How can an antibody grip a helical surface that is rich in carboxylates but broken up by greasy side chains? Acidic groups need polar or positive partners if they are to give up their water, while the hydrocarbon between them needs close packing. That is the problem posed by this target, an HPt domain-containing protein from the Acinetobacter calcoaceticus/baumannii complex.

The target sequence: MYKDFIINQIESSIKNMEDALSLDSKFNQQRQLNETMHYAKGLVTGLGLANVIDLNEYKMYIEDISDQHSALLEKIASNVLGKV

The starting antibody Fv: VH: QVQLQQSDAELVKPGASVKISCKASGYGINVSFMHWVKQKPEQGLEWIGYINITRGKAKYNEKFKGKATLTADKSSSTAYMQLNSLTSEDSAVYFCKMNSDGYWGQGTTLTVSS VL: DIVMTQSQKFMSTSLGNRVSVTCKASQNINRYVAWFQQKPGQSPKTLIYSASNRYSGVPDRFTGSGSGTDFTLTINNVQSEDLAEYFCQQSSDFPLTFGGGTKLEIK

Predicted complex (target, then binder):
Amino acid sequence: MYKDFIINQIESSIKNMEDALSLDSKFNQQRQLNETMHYAKGLVTGLGLANVIDLNEYKMYIEDISDQHSALLEKIASNVLGKV
Amino acid sequence: QVQLQQSDAELVKPGASVKISCKASGYGINVSFMHWVKQKPEQGLEWIGYINITRGKAKYNEKFKGKATLTADKSSSTAYMQLNSLTSEDSAVYFCKMNSDGYWGQGTTLTVSS
Amino acid sequence: DIVMTQSQKFMSTSLGNRVSVTCKASQNINRYVAWFQQKPGQSPKTLIYSASNRYSGVPDRFTGSGSGTDFTLTINNVQSEDLAEYFCQQSSDFPLTFGGGTKLEIK
Repeated sequence: MYKDFIINQIESSIKNMEDALSLDSKFNQQRQLNETMHYAKGLVTGLGLANVIDLNEYKMYIEDISDQHSALLEKIASNVLGKV
Repeated sequence: QVQLQQSDAELVKPGASVKISCKASGYGINVSFMHWVKQKPEQGLEWIGYINITRGKAKYNEKFKGKATLTADKSSSTAYMQLNSLTSEDSAVYFCKMNSDGYWGQGTTLTVSS
Repeated sequence: DIVMTQSQKFMSTSLGNRVSVTCKASQNINRYVAWFQQKPGQSPKTLIYSASNRYSGVPDRFTGSGSGTDFTLTINNVQSEDLAEYFCQQSSDFPLTFGGGTKLEIK
């Protein structure tokens, strides 16, 4: 298994959560954020079960996804900051 | 291929502080986590902690809390480790390492001499 | 903290032989072990992750095995460039911890 490709897929899925901020309403932003978060968690969990990332990597990425979600949710809640 | 380039060797006096850098470059898209490892001759390797470069959030080995401070500059893909209140016990080669089992930097030798 | 023990500090062998470097964890760590190679004067290089997965660019004469507490790095058909120190690392829990290393000499 090509480890660098696997890591790139995980990190891209976490970065893609930011795409929610480009949508036109708080409802759409929150929905997209939740969908992309679940995708990222599913990917990381599946790769952990497949033994292509180890347990410390799984823990680190799950925490990162959770932190990203919280940060982006805070930005969405701030109507002034969420308007671009 | 990702490469990790560390800052040059340091010779410092006891009680001083030093800041070691580790820059990620090359073909590689996302360097999210940078680990730091200490190697003394004969004593092997000790994990210091990691930093999430994107978030600036760090996790430390309890042994190194207060000694090491990890920071990052997301825009330059550079991680930093500051070592405080230096003593001869801090003389070692310090490595950055991409992820828990990824690529290693070339090492930065720190010599603390009175 | 999880203690990783490499009971042999030195091993000596001849070209073409098979050698096994062992590593023992103080508790069950499933298969969350990595192996590194450090040649004299160089930084470490990752060989194996998750007990048995070769990192990209690592020759297939390096194989990892084991689970639970006992782990082995096997080097088949030893080459002169395999002169190095070999370390295991557990990746099950923080703090990450390393074995003490095994230096391989080649006659």

Binder residues carry H: for the heavy chain or L: for the light chain, and target residues have no prefix. Numbering is sequential along each chain and follows no antibody scheme. All structures and binding changes here come from a computed assessment of each variant's interface, not from measurement. Each variant is made from the running best, initially the starting design, and replaces it only by coming out ahead.

What does asparagine in place of L:Ser92, in CDR-L3, do? The variant is predicted to bind worse, so the starting design stays. Both residues hydrogen-bond to Lys59 through their backbone, and the larger amide adds no contact of its own. The contacts do not explain the loss.

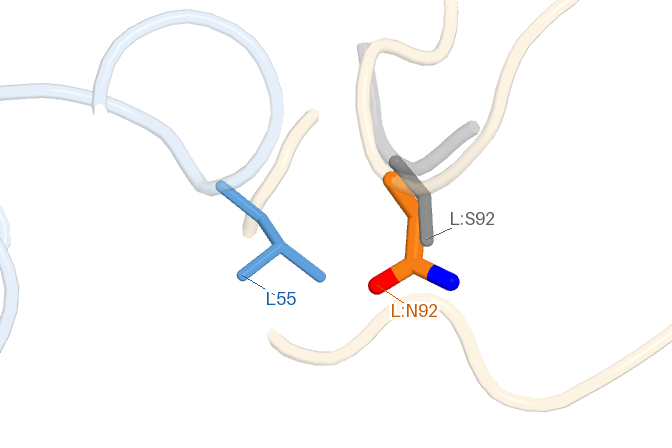
Asparagine in place of L:Ser92 near Leu55, with the old side chain gray, the new one orange and the target's residues blue. Throughout, dashed lines are the polar contacts of just the one model drawn; the text goes by what most predictions agree on, which may be fewer bonds.

How does the design fare with leucine in place of H:Phe33, in CDR-H1, and methionine in place of L:Tyr55, in CDR-L2? It comes out far behind in the prediction, and both are dropped. H:Phe33 lies against Met60, Tyr61 and Asp64, while L:Tyr55 rests on Lys3 and hydrogen-bonds to Asp4. The replacements are hydrophobic, but neither offers a flat ring, and methionine lacks the hydroxyl. The variant cannot be placed reliably on the target, so its new contacts are unknown, and either substitution could be responsible.

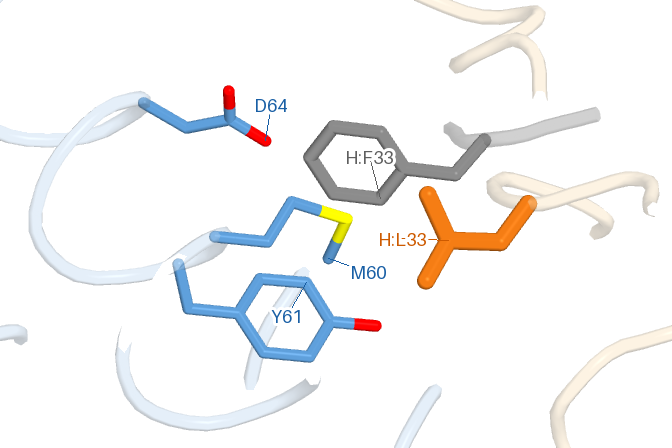
Leucine in place of H:Phe33, with Met60, Tyr61 and Asp64.

What follows from glycine in place of L:Ser91, in CDR-L3? This variant is predicted to bind far more tightly and becomes the running best. Serine touches Asp54 and hydrogen-bonds to both Asp54 and Asn56. Glycine gives up those side-chain interactions but retains the backbone hydrogen bonds to Asn56. A plausible reading is that a close main-chain fit matters more here than the hydroxyl, and that removing the side chain lets the loop settle against the target.

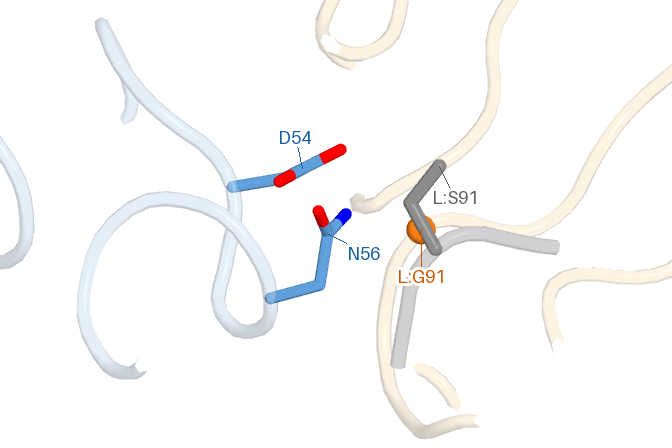
Glycine in place of L:Ser91, with Asp54 and Asn56.

What about glycine in place of H:Ser32, in CDR-H1? It is predicted to be tolerated, with no real change, and is not kept. Serine sits against Glu11 in the running best, whereas glycine only grazes it. Elsewhere H:Asn30 gains a hydrogen bond to Asn8 and L:Ser92 regains its backbone bond to Lys59, while H:Arg55 slips off Asp67. These small shifts may simply cancel.

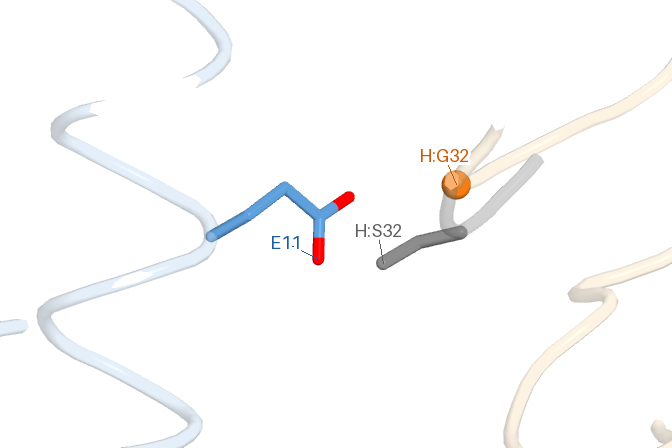
Glycine in place of H:Ser32, with Glu11.

What happens in CDR-H3 with tyrosine in place of H:Asn99 and leucine in place of H:Asp101? The pair comes out ahead in the prediction and joins L:Gly91 in the running best. Asparagine hydrogen-bonds to Tyr61; tyrosine instead bonds to Asp54 and Asn56 and lies against them, Glu57 and Met60. Its ring and hydroxyl suit that mixed patch. Aspartate forms a salt bridge with Lys3 but sits near the like charge of Glu57, whereas leucine rests on Asp4 and Ile7.

Around them, H:Ser100 gains a backbone bond to Lys3 and L:Tyr32 a bond to Asn51, while H:His35 leaves Met60 and L:Tyr55 loses its bond to Asp4. Fuller packing and relief of repulsion are both plausible causes, but the credit cannot be divided between the substitutions.

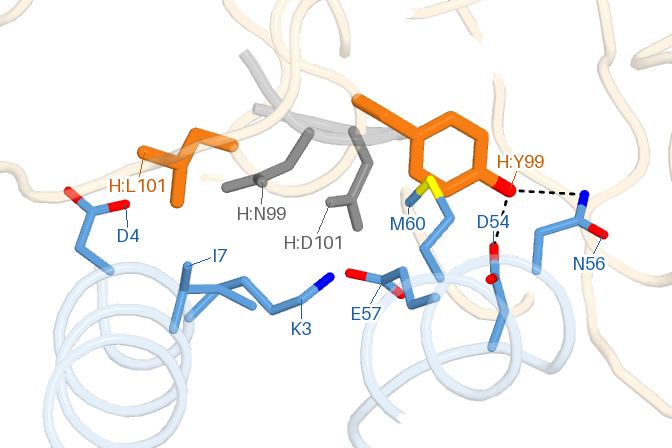
Tyrosine in place of H:Asn99 and leucine in place of H:Asp101, with Lys3, Asp4, Ile7, Asp54, Asn56, Glu57 and Met60.

Does asparagine in place of H:Thr54, in CDR-H2, matter? The variant is predicted to bind about as well, and threonine stays. Neither residue makes lasting contact with the target, which probably explains the indifference. H:Ser32 loses a backbone hydrogen bond to Glu11 at no evident cost.

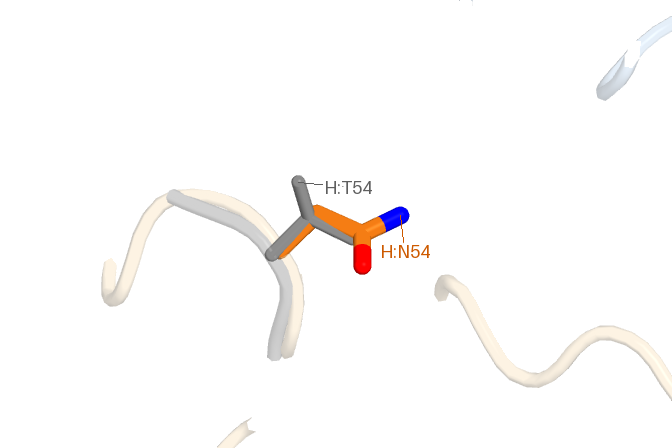
Asparagine in place of H:Thr54, with no target residue near enough to draw.

What comes of asparagine in place of H:Gly28 together with arginine in place of H:Ser32, both in CDR-H1? The pair comes out level in the prediction and is set aside. Glycine only brushes Asn8, and asparagine finds no steady partner. Serine hydrogen-bonds to Glu11, whereas the longer arginine lies along Glu11 and Ile14 and reaches Asp64 for a salt bridge. A positive charge suits this acidic surface, but it may merely compensate for the bonds given up.

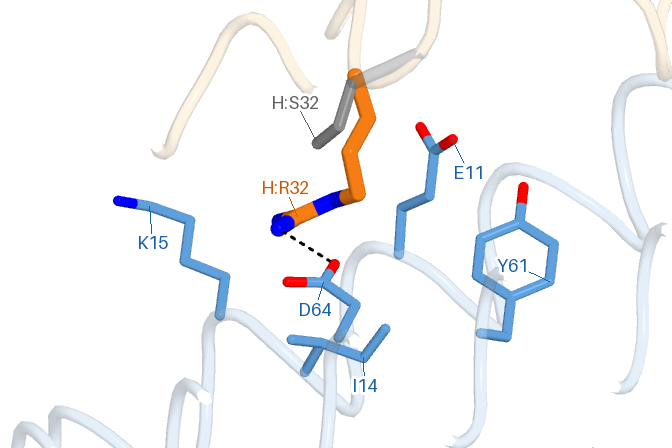
Arginine in place of H:Ser32, with Glu11, Ile14, Lys15, Tyr61 and Asp64.

What is the effect of valine in place of H:Phe33 and alanine in place of L:Gly91? The combination is computed to be strongly unfavorable and is discarded. Valine still reaches Met60 but loses the ring's contacts with Tyr61 and Asp64. Alanine touches Asp54 and keeps the backbone pairing with Asn56, but loses the one that glycine now makes with Leu55. H:Tyr99 also leaves Met60, and L:Tyr32 loses its bond to Asn51.

Both heavy losses involve replacing H:Phe33, and the earlier serine result suggests that L:91 has little room for a side chain. Either explanation fits, and this pair cannot separate them.

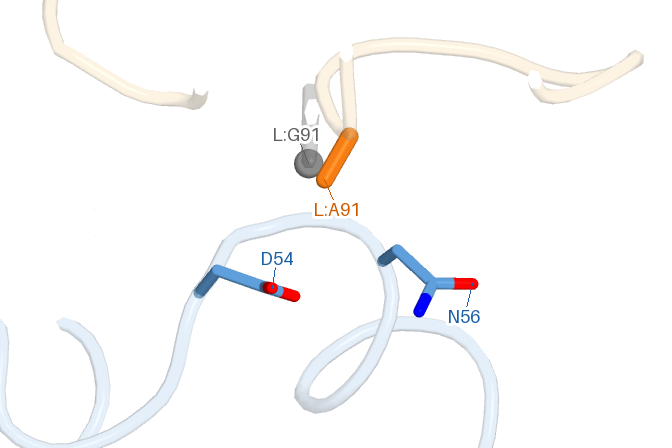
Alanine in place of L:Gly91, with Asp54 and Asn56.

How does leucine in place of H:Ile29 combine with arginine in place of H:Ser32? The variant is predicted to bind neither better nor worse, and the running best stands. Leucine touches Asn8, where isoleucine has no regular contact, and H:Tyr27 picks up a hydrogen bond to Glu11. Arginine again trades serine's hydrogen bonds for packing on Glu11 and Ile14 and a salt bridge to Asp64. Extra contacts along this edge evidently need not improve the prediction.

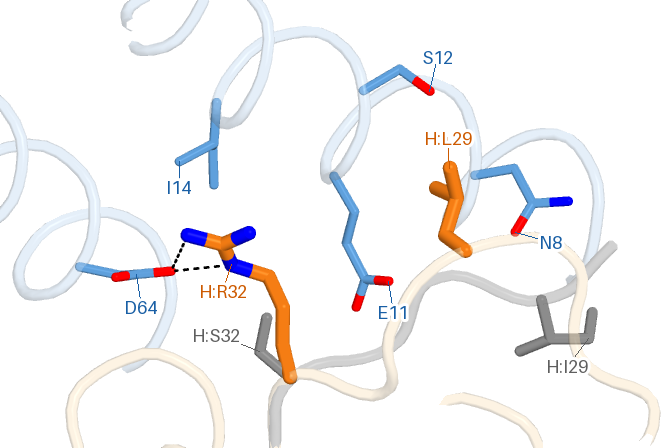
Leucine in place of H:Ile29 and arginine in place of H:Ser32, with Asn8, Glu11, Ser12, Ile14 and Asp64.

And arginine in place of H:Ser32 on its own? It is computed to be neutral, so serine remains. Instead of serine's hydrogen bonds, arginine makes salt bridges with Glu11 and Asp64. Meanwhile H:Arg55 loses its own bridge to Asp64 and its packing on Gln68. In this variant the arginines may compete for the same carboxylate, so that a charge pair is moved more than added.

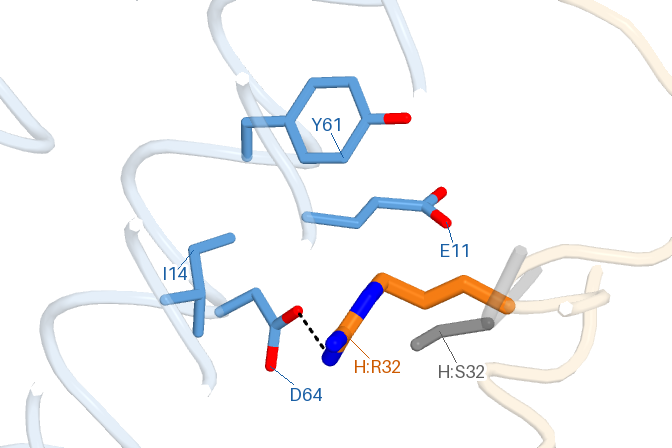
Arginine in place of H:Ser32, with Glu11, Ile14, Tyr61 and Asp64.

What does threonine in place of H:Asn30, in CDR-H1, change? Predicted binding is essentially the same, and the substitution is not adopted. Both small polar side chains lean on Glu11, so one seems able to stand in for the other. The backbone bond from H:Ser32 to Glu11 disappears, again without a clear penalty.

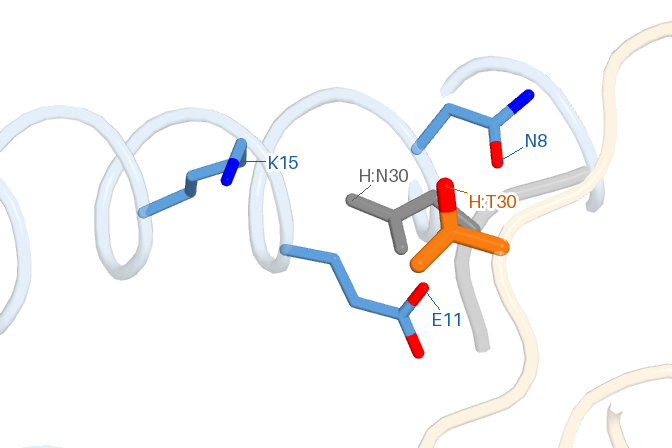
Threonine in place of H:Asn30, with Asn8, Glu11 and Lys15.

What does asparagine in place of H:Gly28 do alone? It is predicted to be tolerated but brings no advantage, so glycine stays. The faint touch on Asn8 goes, and the amide makes no stable contact. This position appears to lie just outside the working interface.

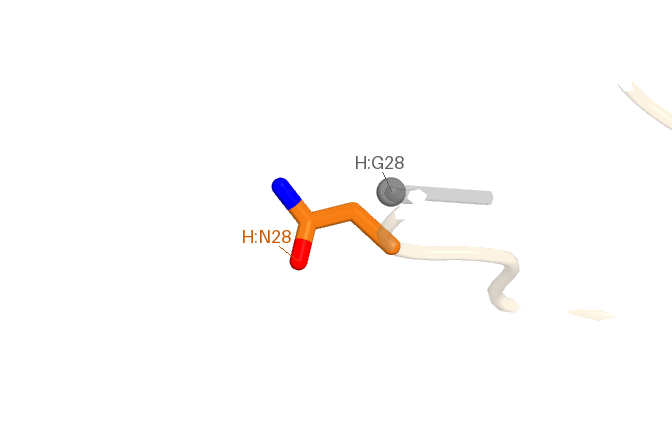
Asparagine in place of H:Gly28, with no target residue within drawing range.

How does tyrosine in place of H:Lys57, in CDR-H2, fare? It comes out even in the prediction and is not carried forward. Lysine forms salt bridges with Glu63 and Asp67; tyrosine hydrogen-bonds to Asp64 and lies against Asp64 and Asp67. H:Arg55 shifts its packing from Asp67 to Asp64 and loses its bond to Gln68, and H:Tyr99 leaves Met60. Exposed salt bridges compete with water, which may be why a polar ring can serve equally well.

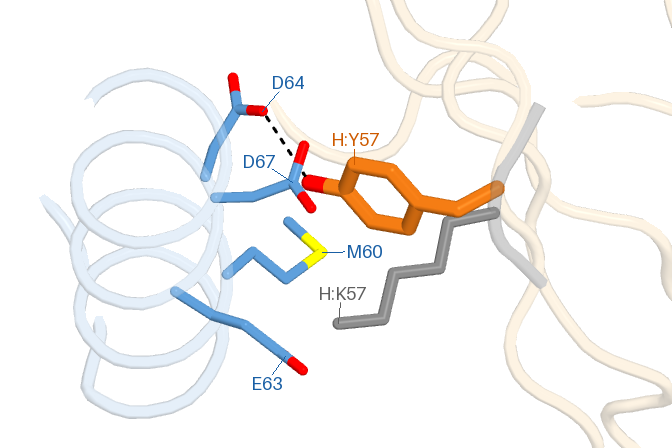
Tyrosine in place of H:Lys57, with Met60, Glu63, Asp64 and Asp67.

What about histidine in place of L:Tyr49, a framework residue beside CDR-L2? The substitution is computed to be neutral, and tyrosine is retained. Either ring rests on Lys3. A lysine's hydrocarbon stem can lie against a flat side chain, and the smaller ring apparently supplies enough surface.

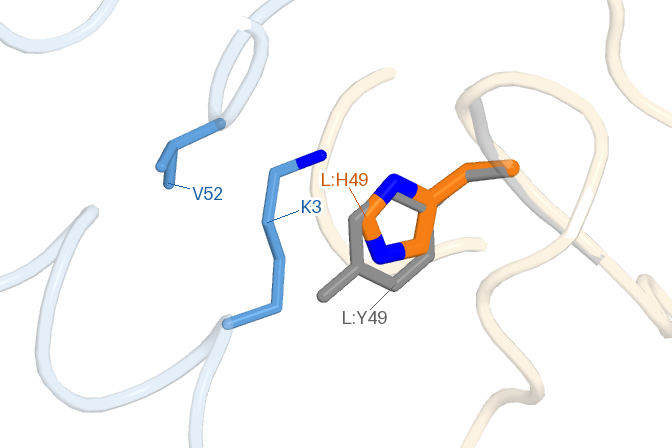
Histidine in place of L:Tyr49, with Lys3 and Val52.

What results from phenylalanine in place of H:Ser32 and threonine in place of L:Asp93, in CDR-L3? The variant is predicted to bind much as before, and neither is kept. Phenylalanine exchanges hydrogen bonds to Glu11 for packing on Glu11 and Ile14. Threonine preserves the backbone bond to Asn56 but, being uncharged, loses the salt bridge to Lys59. H:His35 returns to Met60. The substitutions may each be harmless, or a gain may mask a loss.

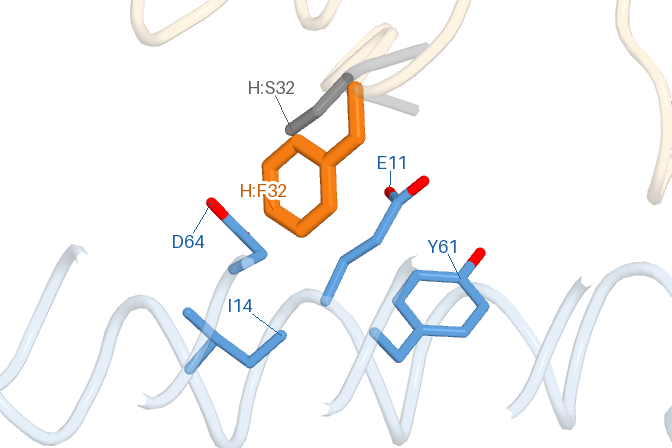
Phenylalanine in place of H:Ser32, with Glu11, Ile14, Tyr61 and Asp64.

What does arginine in place of H:Leu101 do to CDR-H3? It comes out level in the prediction, so leucine stays. Leucine rests on Asp4 and Ile7. Arginine keeps the Ile7 contact, forms salt bridges with Asp4 and Glu11 and hydrogen-bonds to Asn8. H:Tyr103 gains contact with Asp4, while H:Tyr99 loses Met60. The cost of stripping water from the charges may offset the new bonds. Both residues offer hydrocarbon to Ile7 and lack the original negative charge, which could be what counts.

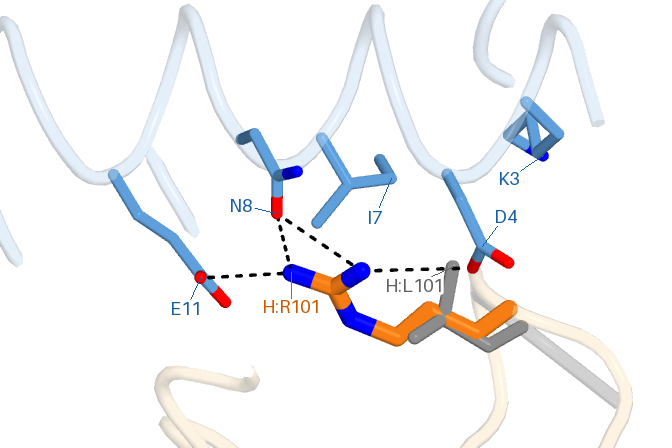
Arginine in place of H:Leu101, with Lys3, Asp4, Ile7, Asn8 and Glu11.

What is the effect of aspartate in place of L:Asn53, in CDR-L2? It is predicted to be tolerated without benefit and is left out. Asparagine by now only skims Asn51, and aspartate holds no contact. H:Arg55 also loses its packing on Asp67. The added negative charge probably sits too far from the target's acidic groups to matter.

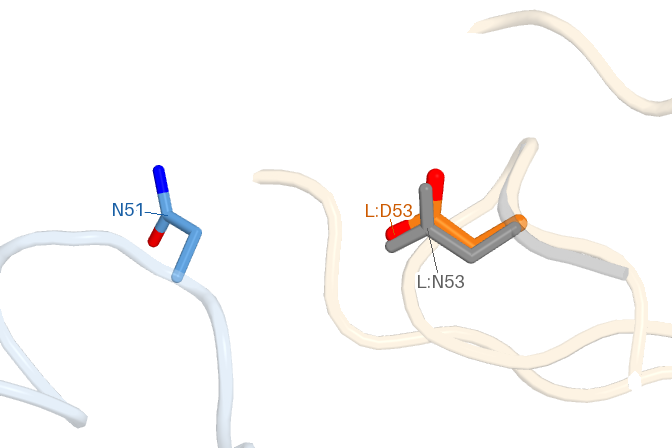
Aspartate in place of L:Asn53, with Asn51.

The best design overall therefore carries glycine in place of L:Ser91, tyrosine in place of H:Asn99 and leucine in place of H:Asp101. It is predicted to bind far better than the starting design, with a confidently modelled interface.

Its sequence: VH: QVQLQQSDAELVKPGASVKISCKASGYGINVSFMHWVKQKPEQGLEWIGYINITRGKAKYNEKFKGKATLTADKSSSTAYMQLNSLTSEDSAVYFCKMYSLGYWGQGTTLTVSS VL: DIVMTQSQKFMSTSLGNRVSVTCKASQNINRYVAWFQQKPGQSPKTLIYSASNRYSGVPDRFTGSGSGTDFTLTINNVQSEDLAEYFCQQGSDFPLTFGGGTKLEIK

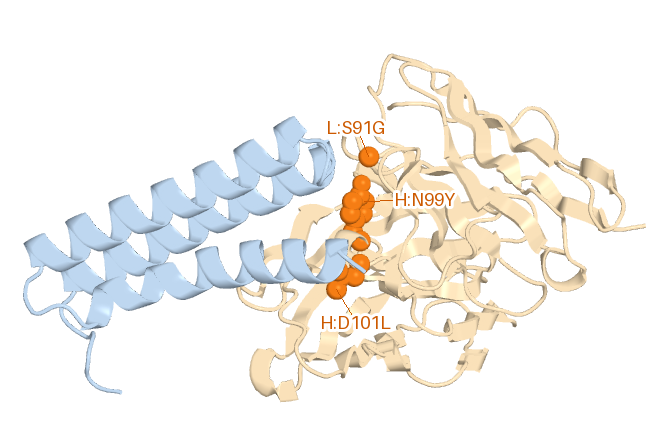
The whole final complex, with the target pale blue, the binder pale orange and the side chains that differ from the start as orange spheres.

What, then, does this target want? The predictions favor close contact with the stretch from Asp54 to Asp64. Glycine at L:91, pairing its backbone with Leu55 and Asn56, has the clearest support. In CDR-H3 they favor, as a pair, a hydrogen-bonding aromatic at H:99 and hydrocarbon against Ile7 at H:101, from leucine or arginine. They also favor keeping the ring of H:Phe33 over Met60, Tyr61 and Asp64, although it is never changed alone.

Around this center, the modelled CDR-H2 meets Glu63, Asp64 and Asp67 with basic and polar groups, and H:57 accepts lysine or tyrosine. Rings at L:49 and L:55 cover Lys3. The edge near Glu11 is permissive, with small, basic and aromatic residues at H:32 all giving similar predictions.

The predictions argue against serine at L:91 and asparagine at L:92. Less certainly, because the evidence comes from paired substitutions, they argue against alanine at L:91, smaller aliphatic residues at H:33, methionine at L:55 and an acid at H:101. Added salt bridges bring no computed gain in these variants, so the predictions favor a snug central fit over more charge at the rim.